User: The target is RNA polymerase subunit sigma-70 from Chloroflexota.

Target sequence: MEGVEDSEGLLLERAQKLDEAALASIYDRYHLVVYRYLYRQLGDVDTARDLAAEVFHRLLVALHTGKGPRNHLVAWLYRTAHNALVDHYRRQQHRRHLPLEEGIVADNETSVEAAEHRLLVTQLRGALQQLSPDQQQVIALKFLEGLSNEEVALIMGKSVSAIKSLQHRALSTLQRQMGLRDAKDEHT

Starting minibinder: MSIFFIEEILLAVLLEILKNNPELFRKISPSIIRAIIRLMRKFGYSDSAIREVLRTYRPERKKLKK

Modelled complex:
Amino acid sequence: MEGVEDSEGLLLERAQKLDEAALASIYDRYHLVVYRYLYRQLGDVDTARDLAAEVFHRLLVALHTGKGPRNHLVAWLYRTAHNALVDHYRRQQHRRHLPLEEGIVADNETSVEAAEHRLLVTQLRGALQQLSPDQQQVIALKFLEGLSNEEVALIMGKSVSAIKSLQHRALSTLQRQMGLRDAKDEHT
Amino acid sequence: MSIFFIEEILLAVLLEILKNNPELFRKISPSIIRAIIRLMRKFGYSDSAIREVLRTYRPERKKLKK
């Protein structure tokens, strides 16, 4: 990531001038990253493809109107992808489903093993529904994308302290909702 | 095809919770431990990482709280 961000600055500077080679390079370099982030949230190829296209459309519009990112392109892309997700979920609010639908399980397992797996997945799905959208975003960026607290803070436009607080509260909620008890809480 | 999406989150979150609260290894059910181990194998974790989880878990010490 080091050298890439320096090269990113020059690439982004050219993109501000609507240089077609720079724009193509940005798409080629970052399209898979954006798509993967969206797919891991959505679980649906077609929706992830459509939202990824929307992210890059928003980038082009922003550059055309002089409002494009001037630095930290990757953070801008993740933030824009998140905004596209929020918009998508808002359109789906009449359904209380996370887009994390039950995944396809290879069902050549025994019925006992399938039942145990299904119960655990159901518990996680219910627990994730207790998280705020910001808490869900922190979980996705930290644990699926493997980003540092500093990187997540940049993406979400929050302090590192706020990211740590969101993570702590998210993990506490998940622990409680999945039936994992803290020895400290035993006394109260 | 997102067959591993929810399972990947599940494993990552469970491992982080247990890392931050190691005392929970003694309180979680055997079925959760089995699920963690199965997912770790599915996602290609090393045998040493899997043995560390098993070494930390102590199911024979479970007692009812008063």

Every structure and binding effect discussed here is computed, not measured.

Can the I32→R variant out-bind the starting design?

Model: No, it is predicted to tie. The starting binder has no reliable placement on the target. R32 forms a salt bridge with target E116 and rests against L120, but this brings no overall gain, so the starting design remains the current lead.

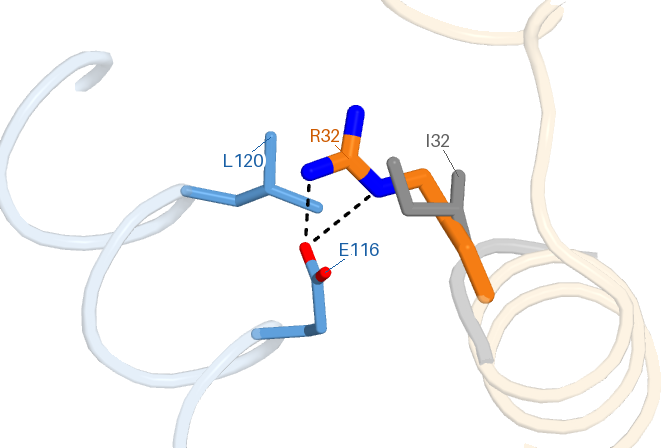
I32→R beside target E116 and L120, with the old binder overlaid on the new pose, the old side chain gray, the new one orange and target residues blue. These views use one predicted model apiece and draw its polar contacts as dashes; the discussion ignores those that don't recur across predictions.

User: Would you expect I17→L to help this binder engage the target?

Model: No, predicted engagement is about the same. Moving the branch point of this first-helix side chain leaves the binder without a clear docking position, so there are no contacts to compare. I17 stays.

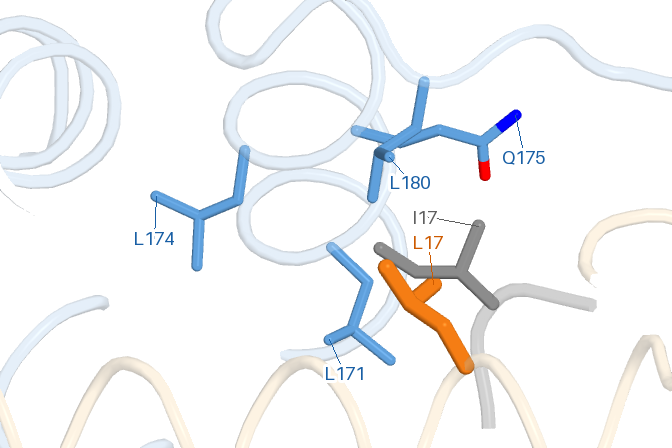
I17→L with target L171, L174, Q175 and L180.

User: I'm thinking about F5→Y + I9→L. Worth it?

Model: Probably, yes. A large gain in binding is predicted. The binder now takes a definite position, with its first helix against the target. Y5 lies against target Y39 and R40, and its backbone hydrogen-bonds to that of R40. L9 nestles among target L128, I139 and L144, a hydrophobic patch that may suit leucine's shape better than isoleucine's. Neither mutation can take the credit alone, and both enter the current lead.

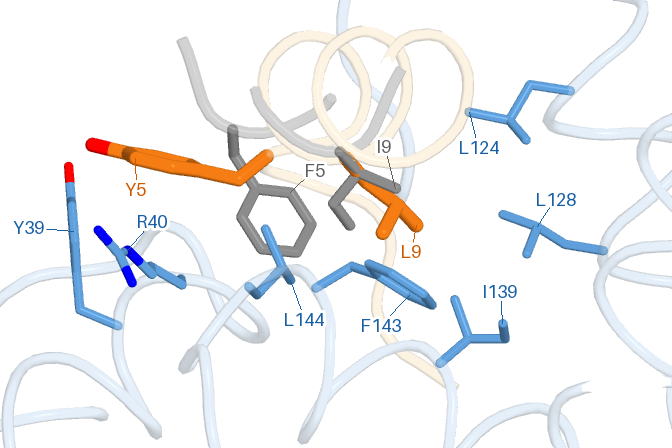
F5→Y + I9→L with target Y39, R40, L128, I139 and L144.

User: Can M1→D + F4→Y + L24→W out-bind the current lead?

Model: No, it is predicted to fall short. Binder M1 touches target Q136, and F4 meets target Q41, L42, G43 and E101, whereas neither replacement holds a lasting contact. Binder Y5 also loses target Y39. In the second helix, W24 leans on target L180 where leucine only grazes the surface, but that apparently cannot offset the N-terminal losses. The mutations are dropped.

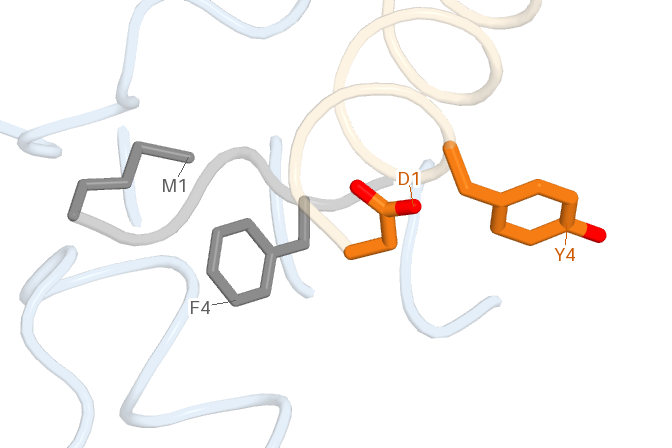
M1→D + F4→Y, with the old binder overlaid on the new pose and no target residue near enough to draw.

User: Would you expect E16→W to help engagement?

Model: No, it is expected to hinder engagement severely. E16, in the first helix, lies against target F143. An aromatic partner might seem a good match, yet with tryptophan the binder has no dependable placement. The rigid rings may be too bulky here. E16 stays.

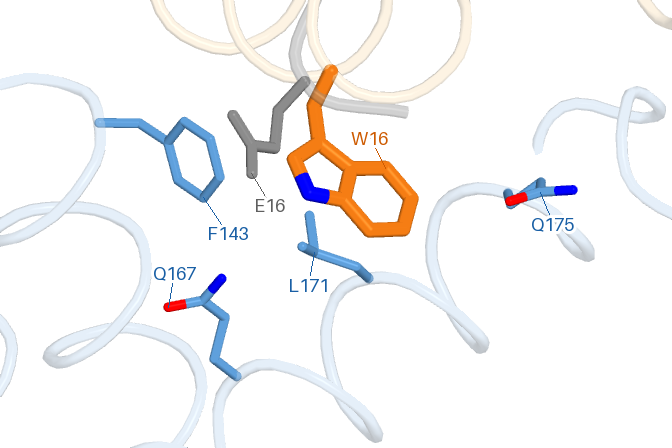
E16→W with target F143, Q167, L171 and Q175.

User: Is L39→A worth making?

Model: Probably not; binding is predicted to fall sharply. L39, in the third helix, rests on target H117, and with alanine the binder no longer docks convincingly. Shortening the side chain may remove support for the interface, the binder's own fold or both. L39 stays.

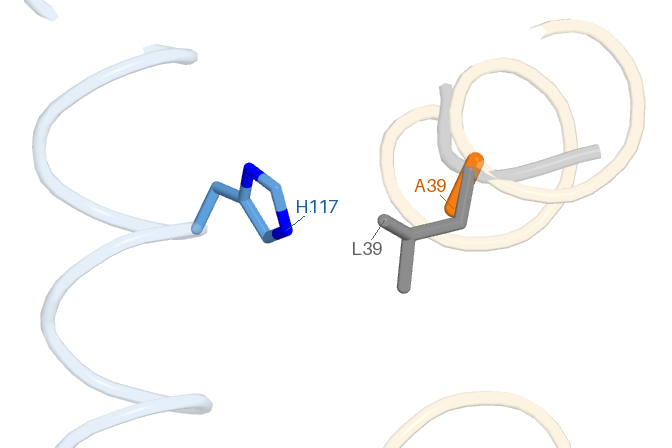
L39→A with target H117.

User: Can S2→I + L14→K + L39→I beat the current lead?

Model: No, its predicted binding falls far short. In the current lead, S2 touches target Y89, L14 grazes target M178 and L180, and L39 meets target H117. The variant has no settled position. A lysine charge in hydrophobic surroundings could be responsible, but the effects cannot be separated. None is kept.

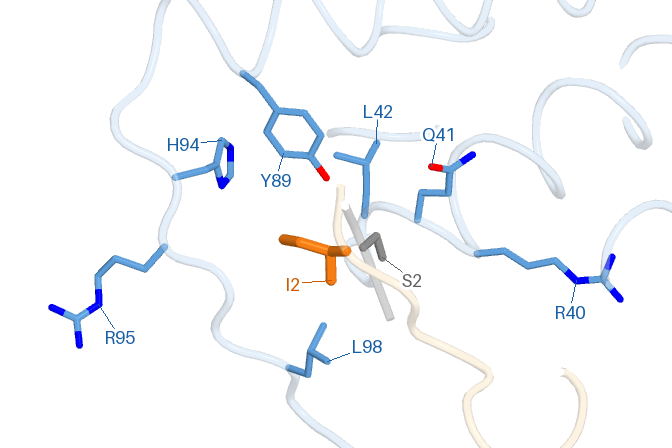
S2→I with target R40, Q41, L42 and Y89.

User: Would you expect I17→L to help now that the binder carries Y5 and L9?

Model: No, modelled engagement weakens. I17 contacts target Q175 and L180, while leucine keeps only Q175. Farther away, binder Y5 trades target Y39 for L144, binder E8 gains target R40, and binder F4 loses target Q41. Isoleucine's shape seems to matter once there is a defined interface to fit, and it stays.

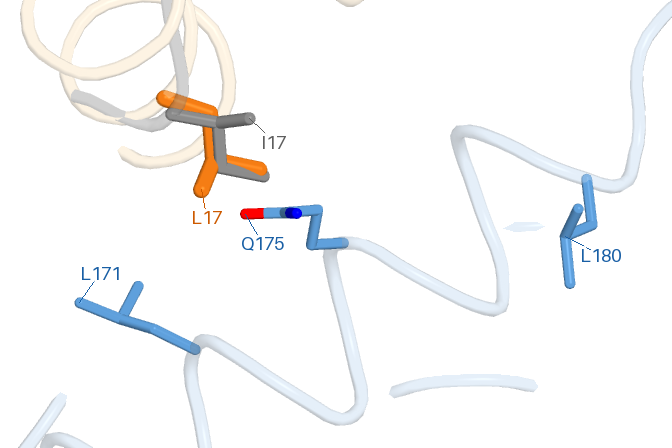
I17→L with target L171, Q175 and L180.

User: I'm considering I3→E + F4→R + L10→M. Worth it?

Model: Probably not; a large drop in binding is predicted. Position 3 stays marginal, while R4 gives up phenylalanine's contacts with target Q41, L42, G43 and E101. L10 sits on target L120, V121 and L124, and methionine exchanges L120 for L128. Binder S2 and Y5 gain some contacts, but Y5 loses target Y39 and binder I32 loses target L120. No single mutation can be blamed, and all are dropped.

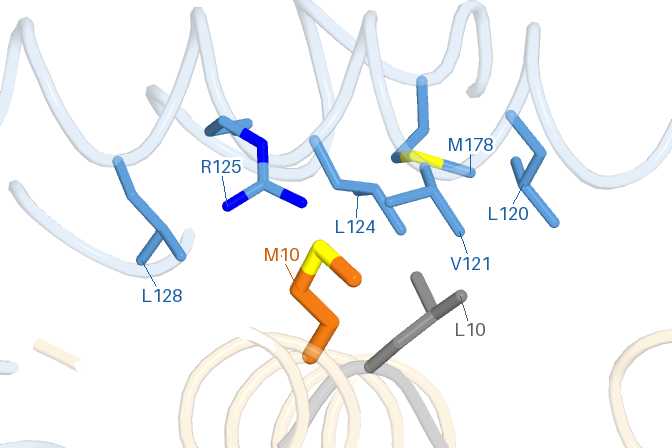
L10→M with target L120, V121, L124 and L128.

User: Can L10→G out-bind the current lead?

Model: Yes, it is predicted to, by a wide margin. Glycine gives up leucine's packing on target L120, V121 and L124, only skimming L124 and L128, and the binder shifts. Its Y5 gains target Q41 and L144 and its V13 gains target I139, although its F4 leaves target Q41, L42 and E101. Glycine usually destabilizes a helix, but removing the side chain may let this one seat better. G10 joins the current lead.

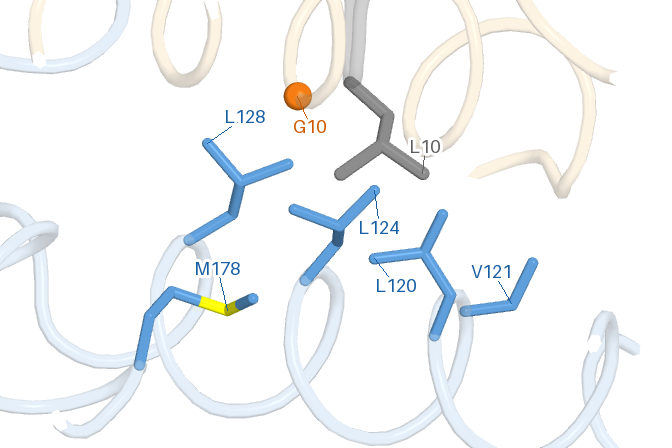
L10→G with target L120, V121, L124 and L128.

User: Would you expect E16→Q to help?

Model: No, engagement seems unaffected in the predictions. Glutamine lies against target F143 just as glutamate does, suggesting that size and shape matter more here than charge. E16 stays.

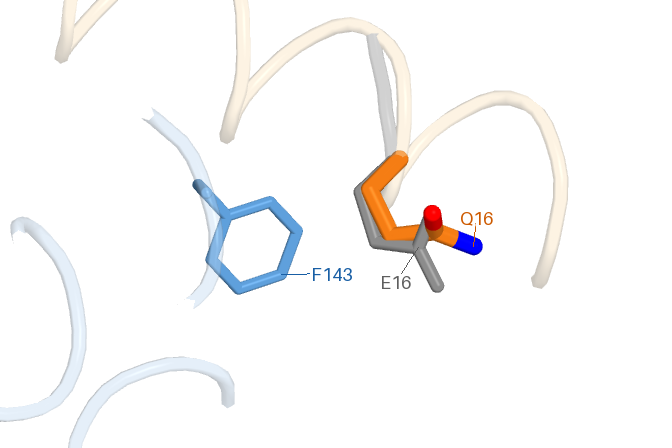
E16→Q with target F143.

User: What about G10→M? Is it worthwhile?

Model: Probably not; binding is predicted to fall steeply. G10 sits lightly by target L124 and L128, and with methionine the binder loses its defined placement. This supports the idea that the helix needs clearance here, however hydrophobic the facing surface is. G10 stays.

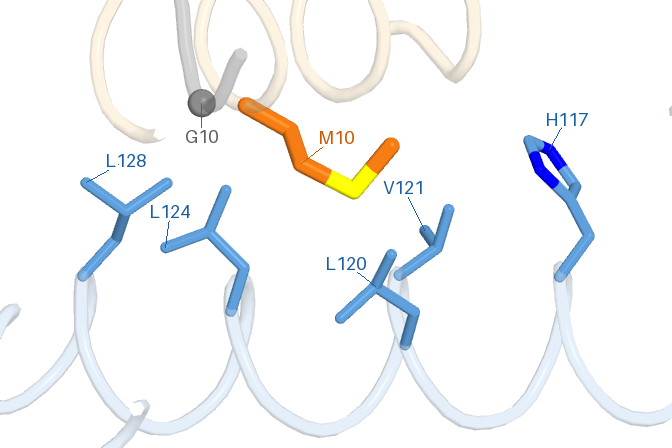
G10→M with target H117, L120, V121, L124 and L128.

User: Can S2→Y + R38→F + L39→F out-bind the current lead?

Model: No, it is predicted to bind less well. Y2 rests on target Q41 and Y89 where serine makes only glancing contact, and F39 adds target H117 and V121 to leucine's L120. F38 also reaches H117, but gives up arginine's packing on target E113 and salt bridge with E116. Binder E7 loses its hydrogen bond to H117 too. The added aromatic packing may not repay these polar losses. None is kept.

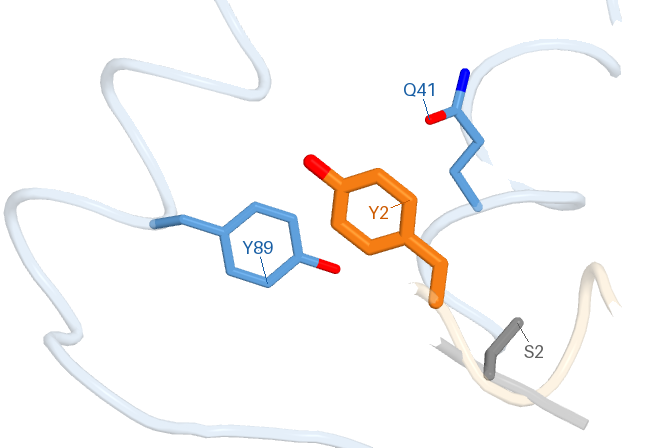
S2→Y with target Q41 and Y89, the old binder overlaid on the new pose.

User: Would you expect V13→W + L24→W + I28→F to improve engagement?

Model: No, it is expected to hinder it. V13 touches target I139, F143 and L174, while tryptophan spreads over a broader patch including L128, L131 and L171. W24 keeps leucine's contacts with target Q175 and L180, and loop residue F28 adds target M178 to L180. Packing grows, so the contacts do not explain the decline. The current lead stands.

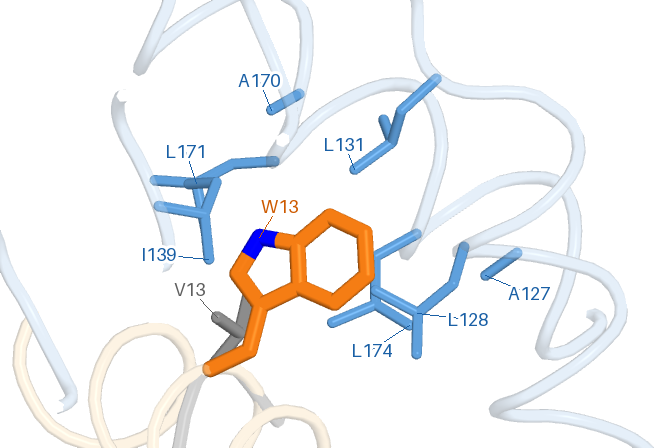
V13→W with target L128, L131, I139, L171 and L174.

User: I'm thinking about F4→L + V13→G + I32→R. Worth it?

Model: Probably, yes. A gain in binding is predicted. I32 lies on target L119 and L120; arginine keeps L120 and adds a salt bridge to target E116 and a hydrogen bond to Q123. G13 only brushes the area valine covers, but binder L9, A12 and E16 gain target Q136, L144 and L171, respectively, perhaps because the helix settles closer. Position 4 goes from faint contact to none that persists, and some contacts elsewhere lapse, including binder Y5 with target L144. All three mutations enter the current lead, with their separate shares unknown.

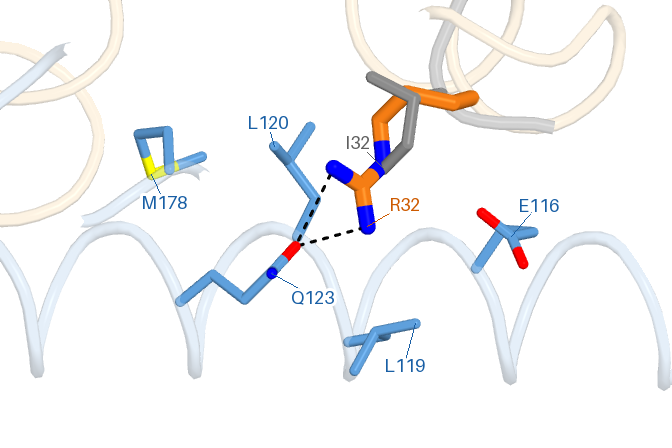
I32→R with target E116, L119, L120 and Q123.

User: Can S2→M + L11→I + L24→D beat that design?

Model: No, it falls short in the predictions. M2 touches target Y89 but lacks serine's backbone hydrogen bond to Q41. Position 11 hardly reaches target L124 either way. D24 keeps target L180 and hydrogen-bonds to Q175 instead of packing against it. The lost backbone bond or the charge beside a hydrophobic residue could be the cost. None is kept.

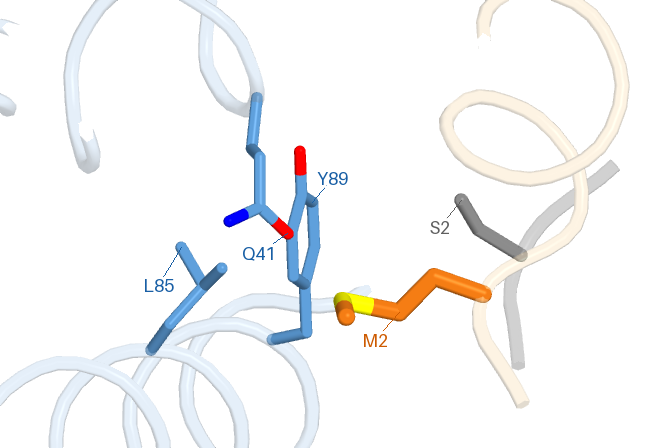
S2→M with target Q41, L85 and Y89, the old binder overlaid on the new pose.

User: Would you expect I6→K to help the binder engage?

Model: No, computed engagement is about the same. I6, in the first helix, presses on target R125 and L128, whereas lysine only skims them and Q129. Binder I36 gains target L120, which may compensate. I6 stays.

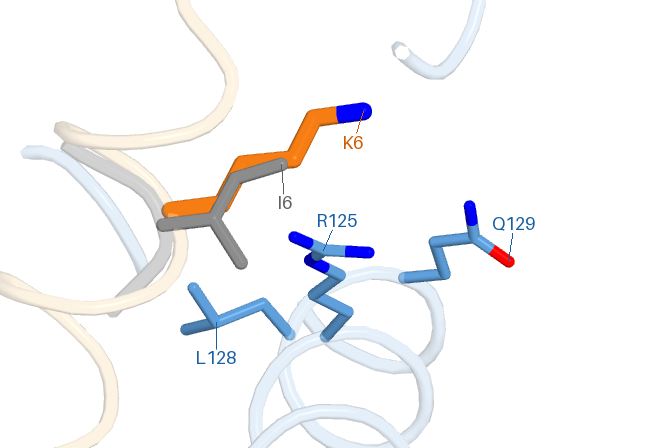
I6→K with target R125, L128 and Q129.

User: Is K27→L + R32→M worth it?

Model: Not for binding; no real change is expected. In the second helix, K27's hydrogen bond to the backbone of target R181 gives way to packing on L180 and R181. M32 loses arginine's links to target E116 and Q123 and makes only light contact. However, binder R34 now pairs with target E116, and binder E7 hydrogen-bonds to target H117, possibly making up the difference. The current lead stands.

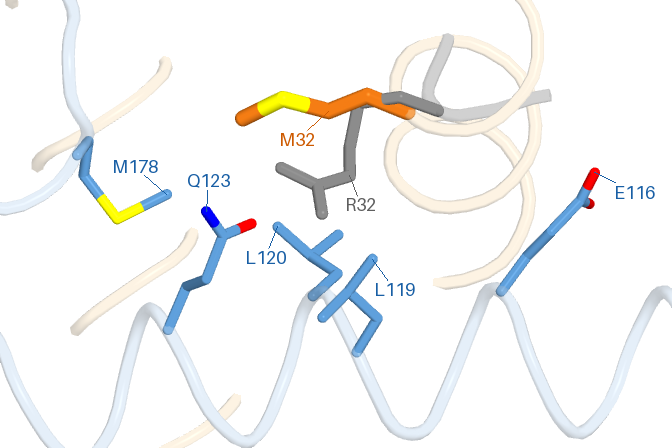
R32→M with target E116, L120, Q123 and M178.

User: Which design is best overall?

Model: The one carrying F4→L + F5→Y + I9→L + L10→G + V13→G + I32→R. It has a confidently modelled interface and is predicted to bind far better than the start.

Its sequence: MSILYIEELGLAGLLEILKNNPELFRKISPSRIRAIIRLMRKFGYSDSAIREVLRTYRPERKKLKK

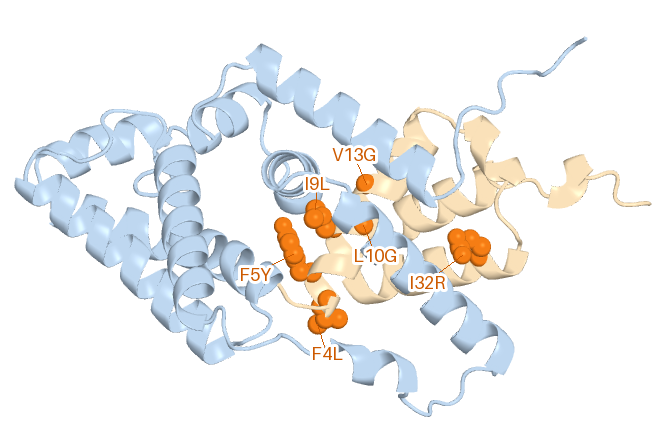
The whole complex, with the target pale blue, the binder pale orange and side chains that differ from the start as orange spheres.

User: What does this target want from a binder?

Model: The predictions favor a first helix that fits closely against the target's hydrophobic surface. Binder L9 sits among target L128, I139, A140 and L144, and the aromatic Y5 lies on target R40 and Q41, though their benefit is seen only as a pair. Binder E8 forms a salt bridge with target R40, and binder I17, favored over leucine, meets target L171, L174 and Q175. Glycine is favored at binder position 10 and, less certainly, at 13. Position 16 takes glutamate or glutamine against target F143.

In the other helices, the predictions favor binder L24 against target Q175 and L180, and binder L39 against target L120. Binder R32, R34 and R38 pair with the target's acidic E116, E113 and E109, although R32 appears replaceable.

The predictions argue against methionine at binder position 10, tryptophan at 16 and alanine at 39. The combinations that add several large aromatics also lose ground, so extra packing alone is a poor guide to predicted binding here.